# Nanobody variants against a Burkholderia phospholipid synthase family protein

The nanobody covers one face of a helix near the target's C-terminus, where hydrophobic and charged side chains lie together, and reaches a loop beside it. The target is a Burkholderia protein of the phosphatidylserine/phosphatidylglycerophosphate/cardiolipin synthase family. All structures and binding changes described here are computational predictions, not observations.

Target sequence: MIDAVALKGAGDSLDSVLRQKHAGKIVAVLHRALARAELKVSAATTGAFIPVGESFTAIAKISKIMSATDSNVLIVDPYADEKVLTDYAVLVPEGKRVRVLSDKRTVASGLRPVAQRWAEQYGAGRPVEVRLTARGLLHDRLIVVDDAQVWTLTQSLKDFAARSPATIVRVDAGTASLKVEAYNTIWGEATVVV

Starting nanobody: QVQLVESGGGLVQPGGSLRLSCVASGFSFSTKTIVLMGWFRQAPGKEREGLSRILSTPSGLTSYSDSVKGRFTISRDNAKNTVYLQMNSLKPEDTAVYYCARVDLLRSSGLEYEYWGQGTQVTVSS

Modelled complex:
């Protein structure tokens, strides 16, 4: 499933393809080189494939990631909806900070009311914050655990594995550090909602 | 239009040092856009190899490939819109064309480089 921001981004970049035709070949080579240059954690623990329609499998796999949280989790999802909280953030242990970063234009209308109710009912024991970026800034879907581990998702959590297979992949440590810094910077500038 | 122009390459003896520069135009490191700049190299007949990356944020967080860690240092000067690669303890196997590139770290691929410079030759030889 491709969100509206991703489709727009793809459309806008088509006119520049001719100037970057050689860059596409370079990018493929660089992806292989980066994979080889960085030492790998065990492949058995770096990701999961989730078949179509296996929502309980999706929750189970993400539960392992969320429950491993020692201090905080950041969820980056341009199409975030209330399920980010009701189905996934509830899996984070009590006492740990939950942050949700979404896109002002593409965030689902249900997220804010659910986040407000969460803060009222659970906020003392399960701190939550939601912030929104300017439109078109977010293209990633990430779960960041303890400002260190970064897991990428192939689709937004609202429909994760519902209509197409989904993948969860742990990012290598070097790229993870860069992503953490970038998204914490974006977080600091994002509009507070809850 | 984004342009990246490398300079500072040349001939150097084994054990020597060089400093490469990459001047960027068409965008600014000090804007609100978060960019990742990288250095790569390609020797004849070989695939391009990623060497180092630097983030445009104030912390200037960096990463390095194992092949150059400890010998090469990436840095930047936001006022000059320039990224540097300081190369020390150079070896003949470092002989290659060196390229500067820009990465859109905020897209889902995260590792796809959008723009490349023309390259600058570094030759390490007695």
């Amino acid at each position: 499933m491709i969100d509206a921001v991703a489709l727009k981004g793809a459309g806008d970049s088509l006119d520049s393809v001719l100037r970057q035709k050689h860059a596409g070949k370079i990018v493929a080579v660089l992806h292989r080189a980066l994979a080889r240059a960085e030492l790998k954690v065990s492949a058995a623990t770096t990701g999961a494939f989730i078949p179509v329609g296996e929502s309980f499998t999706a929750i189970a796999k993400i539960s392992k990631i969320m429950s491993a949280t020692d201090s905080n989790v950041l969820i980056v999802d341009p199409y975030a909806d209330e399920k980010v909280l009701t189905d996934y953030a509830v899996l984070v242990p009590e006492g740990k900070r939950v942050r949700v970063l979404s896109d002002k234009r593409t965030v689902a209308s249900g997220l804010r009311p659910v986040a407000q109710r969460w803060a009222e009912q659970y906020g003392a024991g399960r701190p939550v914050e939601v912030r929104l970026t300017a439109r078109g800034l977010l293209h990633d879907r990430l779960i960041v655990v303890d400002d260190a581990q970064v897991w990428t998702l192939t689709q937004s959590l609202k429909d994760f594995a519902a209509r197409s297979p989904a993948t969860i992949v742990r990012v290598d440590a070097g790229t993870a550090s860069l992503k953490v810094e970038a998204y914490n910077t974006i977080w600091g500038e994002a509009t507070v909602v809850v | 239009q984004v342009q990246l122009v490398e300079s500072g390459g040349g001939l150097v003896q084994p054990g020597g040092s060089l400093r490469l520069s990459c001047v960027a135009s068409g965008f600014s490191f000090s804007t609100k856009t978060i960019v990742l700049m990288g250095w790569f190299r390609q020797a004849p007949g070989k695939e391009r190899e990623g060497l180092s990356r630097i983030l445009s944020t104030p912390s200037g967080l960096t990463s390095y490939s194992d092949s150059v860690k400890g010998r090469f240092t990436i840095s930047r000067d936001n006022a000059k819109n320039t990224v540097y690669l300081q190369m020390n303890s150079l070896k003949p196997e470092d002989t290659a064309v060196y390229y500067c590139a820009r990465v859109d770290l905020l897209r889902s691929s995260g590792l796809e480089y959008e723009y490349w410079g023309q390259g600058t030759q570094v030759t390490v030889s007695s």

Residues are numbered sequentially along each chain, not by an antibody scheme. All three binding loops, CDR1 to CDR3, meet the helix. Each trial mutates the current lead, the best design so far, which at first is the starting nanobody.

## L106I and Y113F

In CDR3, L106 rests against target Y183 and I186, and its backbone hydrogen-bonds to Y183. Binder Y113 only grazes target L34. True or false: L106I with Y113F would favor binding?

False; the pair is predicted to disfavor it strongly, and no reliable bound structure emerges. Isoleucine branches closer to the backbone than leucine and may fit this patch poorly, though Y113F could share the blame.

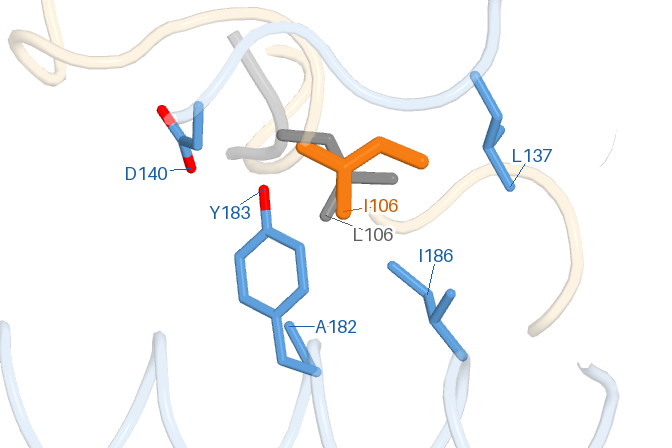
L106I near target L137, Y183 and I186, with the old side chain gray, the new one orange and target residues blue. Throughout, dashed lines are the polar contacts of just the one model drawn; the discussion ignores those that don't recur across predictions.

## R53L

R53 in CDR2 hydrogen-bonds to target T175 and lies against L178. Does a leucine here affect how the nanobody binds?

It seems to: predicted binding weakens. The variant cannot be placed with confidence, but leucine has no side-chain hydrogen bond to offer, which may be the cost.

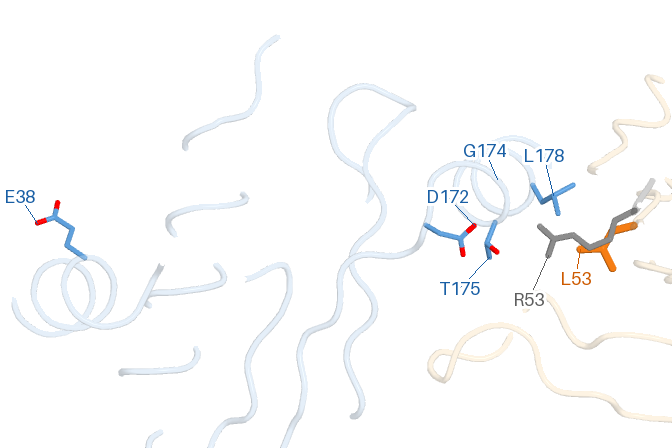
R53L beside target D172, T175 and L178.

## R53V

Valine now replaces the same arginine, which touches target T175 and L178. Does R53V sacrifice binding strength?

Yes, a great deal of predicted strength is lost, and the bound arrangement is uncertain. Valine is nonpolar like leucine but shorter, so reach may matter here as well as polarity.

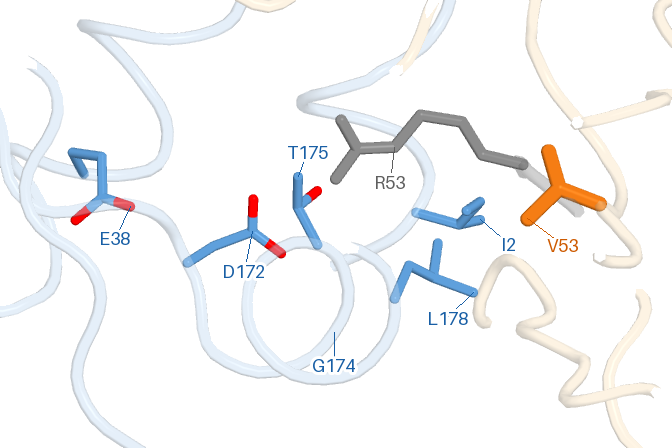
R53V with target E38, T175 and L178 nearby.

## R107L

R107 in CDR3 leans on H139 in the target's loop, while its backbone hydrogen-bonds to target K179. Does the R107L variant bind more tightly than the current lead?

No, it is expected to bind less tightly. There is no dependable structure to inspect, but a hydrophobic leucine may be a poor partner for this polar part of the loop.

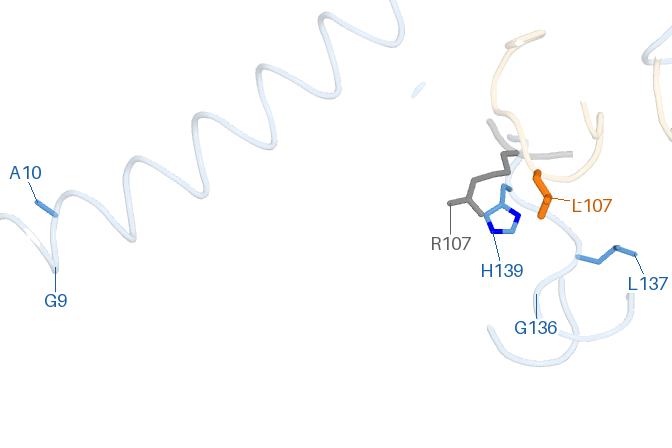
R107L near target G136, L137 and H139.

## L106N and R107T

Between them, binder L106 and R107 touch target Y183, I186, H139 and K179. True or false: L106N with R107T would favor binding?

False; computed binding is far weaker, with no trustworthy complex. Asparagine brings a polar amide to a hydrophobic patch and threonine lacks arginine's length, so either or both could be responsible.

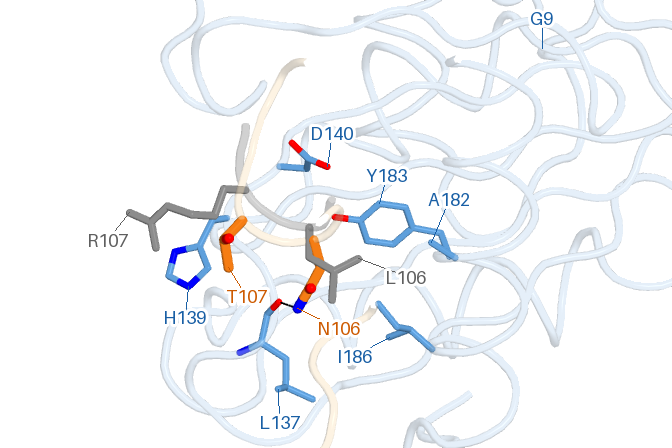
L106N and R107T among target H139, D140, Y183 and I186.

## E114H

E114 in CDR3 has no lasting contact with the target. Does changing it to histidine affect binding?

It seems to: modelled binding weakens, and the nanobody's placement becomes unclear. The contacts do not explain why.

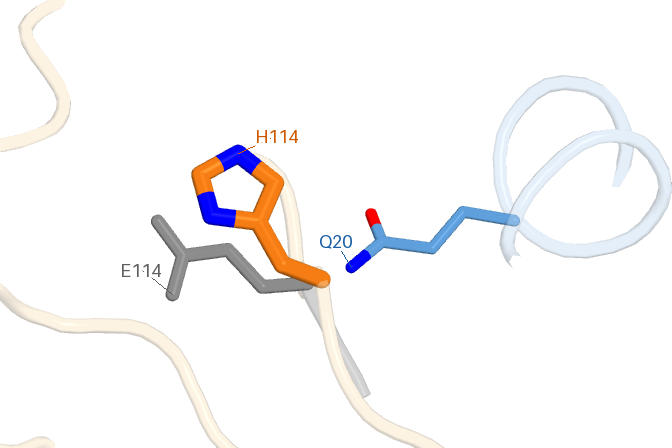
E114H, laid onto the current lead's pose, with target Q20.

## L61R and S109T

L61 in CDR2 sits against target S177 and L178, while S109 in CDR3 makes no consistent contact. Do L61R and S109T together sacrifice binding strength?

No, predicted strength improves, and both mutations enter the current lead. R61 hydrogen-bonds to target S177 and forms a salt bridge with E181, while T109 brushes target D140, T152, V171, T175 and K179.

The nanobody also shifts. Binder L105 now meets target A182, R107 hydrogen-bonds to target H139, and L111 reaches target T175. Binder I34 leaves target T185, and R53 lets go of target T175 and L178. The new charge pair is a plausible source of the gain, but this trial cannot separate the mutations.

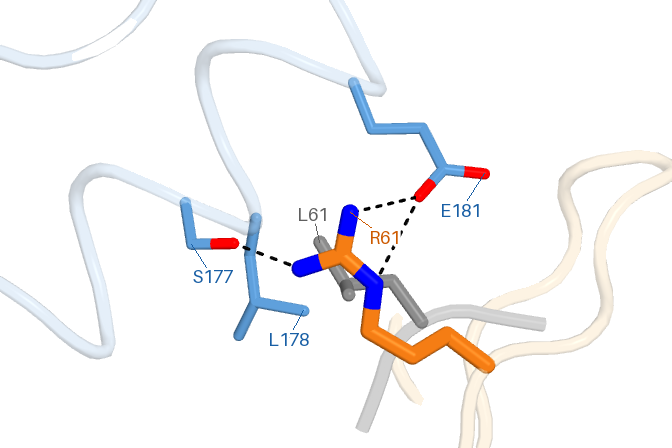
L61R beside target S177, L178 and E181.

## R61I

Binder R61 holds target S177 by a hydrogen bond and E181 by a salt bridge. Does the R61I variant bind more tightly than the current lead?

No, less tightly, by prediction. Isoleucine settles against target L178 and E181 without either polar link, and binder L105 loses target A182. Nonpolar contact apparently does not make up for what arginine supplies.

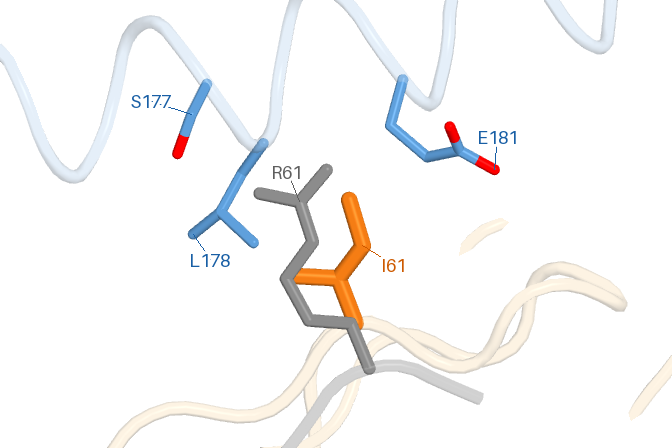
R61I next to target S177, L178 and E181.

## R107G

In the current lead, R107 both lies against target H139 and hydrogen-bonds to it. True or false: R107G would favor binding?

False; predicted binding falls sharply, leaving no credible bound model. Glycine removes the side chain and frees the backbone, so it probably costs the histidine contact and may loosen CDR3 too.

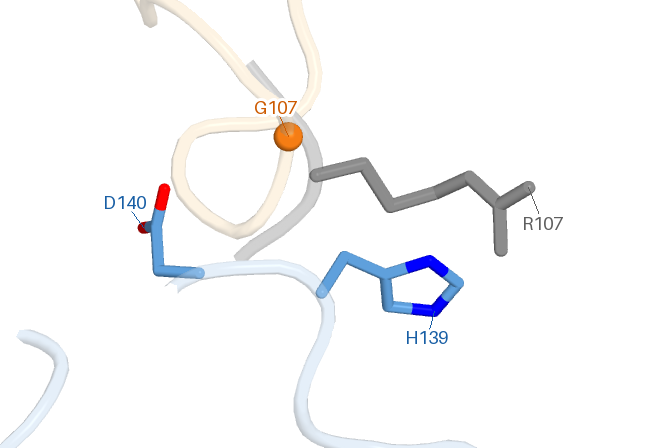
R107G beside target H139 and D140.

## R61E

This mutation reverses the charge of binder R61, the partner of target S177 and E181. Does R61E affect binding?

It seems to: computed binding weakens. Glutamate keeps a hydrogen bond to target S177 and touches L178, but puts its negative charge close to E181. Binder L105 gains contact with target K179, and L111 loses target L178. Repulsion in place of a salt bridge is the likely cost.

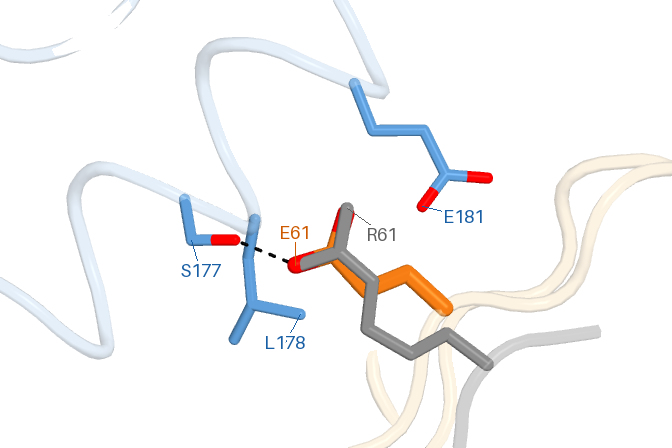
R61E near target S177, L178 and E181.

## I34V

I34 in CDR1 nestles against target A182 and I186. Does trimming it to valine sacrifice binding strength?

No, predicted strength improves, and I34V joins the current lead. Valine touches the same residues, so the contacts alone do not explain the gain. The smaller side chain may simply fit more comfortably against the helix.

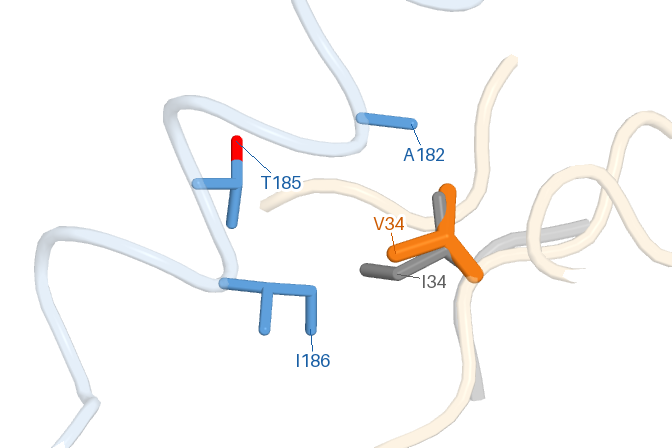
I34V facing target A182, T185 and I186.

## E114Q

Binder E114 still makes no steady contact with the target. Does the variant with glutamine, its neutral counterpart, bind more tightly than the current lead?

Yes, it is modelled to bind more tightly, and E114Q is carried forward. Q114 makes no stable contact either, though binder R61 now also presses against target S177. The effect is presumably indirect, and losing the negative charge cannot be the whole reason, since histidine removes it too.

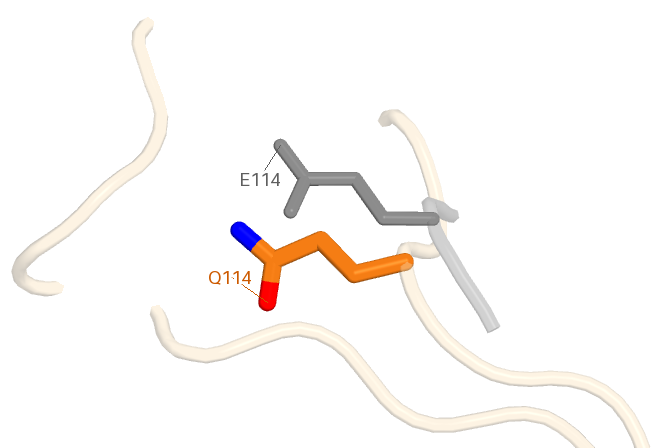
E114Q, with no target residue close enough to be drawn.

## L105I

L105 in CDR3 lies on target L178 and A182, with a backbone hydrogen bond to K179. True or false: L105I would favor binding?

False; predicted binding is about the same, so the current lead keeps leucine. Isoleucine retains the backbone bond and the contact with target A182, and trades L178 for K179. The exchange seems roughly even.

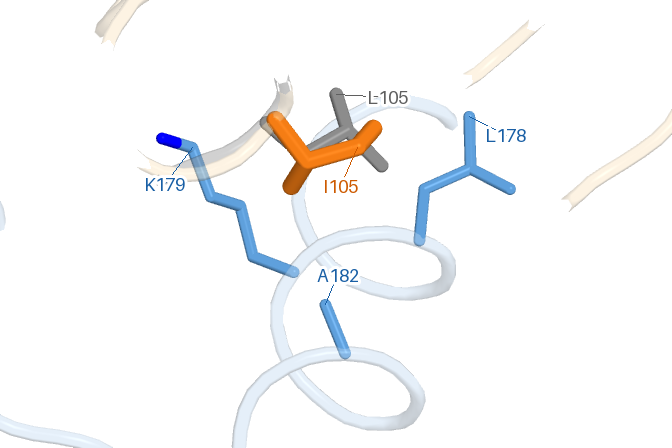
L105I against target L178, K179 and A182.

## L106P and Y113F

Binder L106 now sits among target L137, Y183 and I186, while Y113 has no regular contact. Does L106P with Y113F affect binding?

It seems to: expected binding weakens greatly, and the complex cannot be modelled reliably. Proline constrains the backbone and lacks leucine's reach, which could spoil the fit, but its effect cannot be separated from that of Y113F.

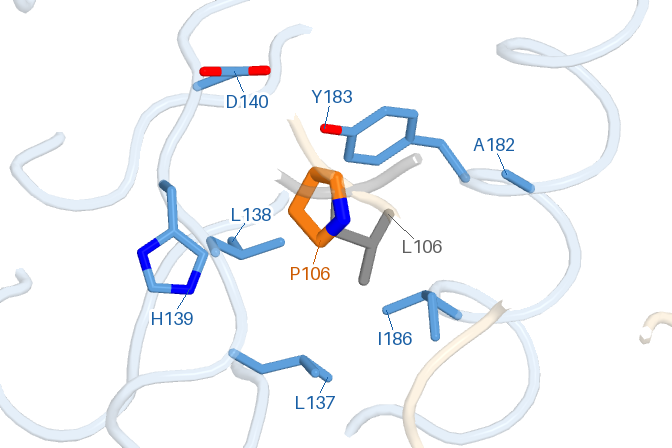
L106P, laid onto the current lead's pose, near target L137, Y183 and I186.

## V34I and T109P

Binder V34 contacts target A182 and I186, and T109 skims target D140, T152, T175 and K179. Do V34I and T109P sacrifice binding strength?

Yes, predicted strength is lost. I34 adds target T185, P109 keeps the light contacts and adds target V171, and binder L111 loses target L178. Undoing the favorable I34V may be enough to explain this, so proline's part is unknown.

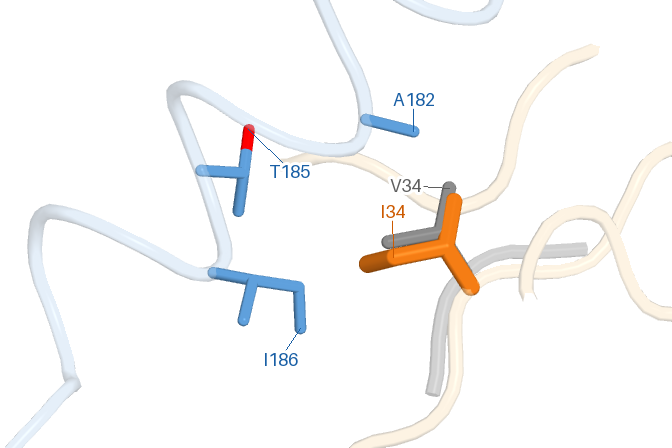
V34I beside target A182, T185 and I186.

## V34F and R107Q

Binder V34 rests on target A182 and I186, and R107 engages target H139. Does the variant with V34F and R107Q bind more tightly than the current lead?

No, far less tightly in the prediction, which yields no convincing complex. Phenylalanine may crowd the helix, and glutamine may not reproduce arginine's hold on the histidine. Neither can be singled out.

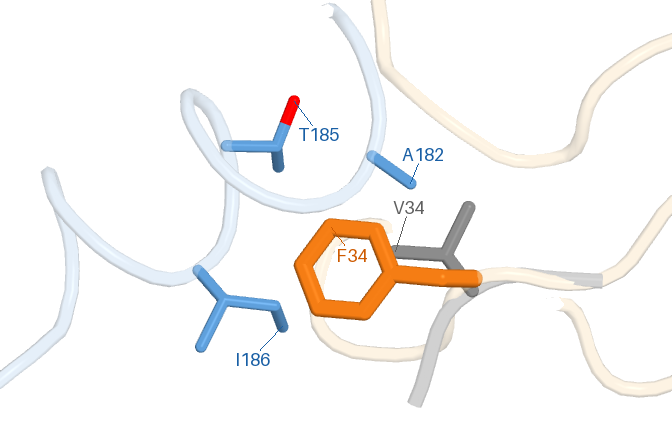
V34F, laid onto the current lead's pose, with target A182, T185 and I186.

## R61H

Binder R61 touches and hydrogen-bonds to target S177 and pairs with E181. True or false: histidine here would favor binding?

False; it is predicted to disfavor binding. H61 makes only glancing contact with target L178 and E181. Shorter and mostly uncharged, histidine seems unable to replace arginine's polar links.

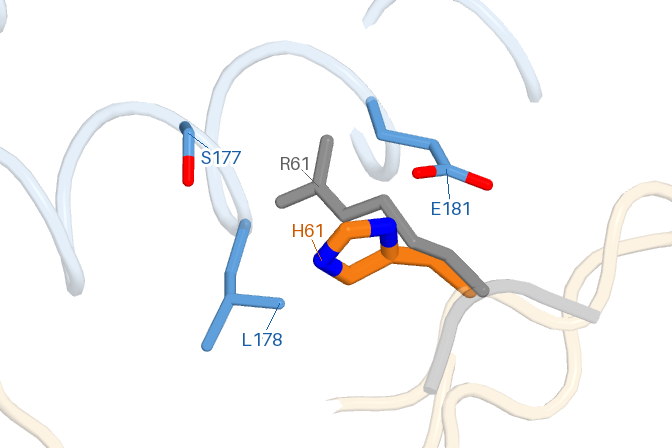
R61H near target S177, L178 and E181.

## R61L

This mutation restores the starting leucine in place of binder R61, which links to target S177 and E181. Does R61L affect binding?

It seems to: modelled binding weakens. Leucine rests only on target L178. Because T109 stays in place, the comparison shows that arginine contributes in its own right, probably through its salt bridge and hydrogen bond.

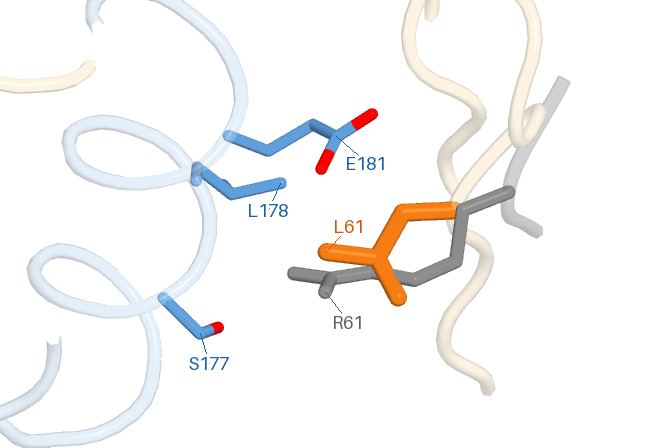
R61L alongside target S177, L178 and E181.

## I34V, L61R, S109T and E114Q together

The best design carries these four mutations. It is predicted to bind far better than the starting nanobody, and its interface is modelled with confidence.

Final nanobody: QVQLVESGGGLVQPGGSLRLSCVASGFSFSTKTVVLMGWFRQAPGKEREGLSRILSTPSGRTSYSDSVKGRFTISRDNAKNTVYLQMNSLKPEDTAVYYCARVDLLRSTGLEYQYWGQGTQVTVSS

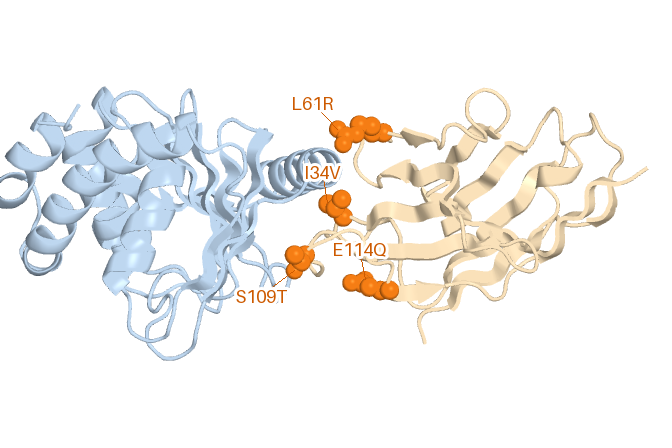
The whole final complex, with the target pale blue, the binder pale orange and the side chains that differ from the start as orange spheres.

## What does this target want from a binder?

The predictions favor well-sized hydrophobic side chains along the helix. Binder L36, L55, L105 and L111 gather around target L178, and position 105 accepts isoleucine about as well as leucine. At binder position 34, valine suits target A182 and I186 better than isoleucine. Binder L106 covers target L137, Y183 and I186. Every variant that replaces it fares far worse, as does the one with F34, though each also carries a second mutation.

They also favor polar partners at the edges of that patch. Target E181 takes hydrogen bonds from binder T57 and S59 and a salt bridge from R61, where leucine, isoleucine, histidine and glutamate all do worse. Binder R107 holds target H139, and backbone hydrogen bonds link S108 to target D140 and K179. Leucine and especially glycine are disfavored at binder position 107.

Elsewhere on the binder, the predictions favor glutamine over glutamate or histidine at 114, for reasons the contacts do not reveal, while T109 is retained without a separate test of its value. They also argue against leucine or valine in place of R53, at least in the starting pose.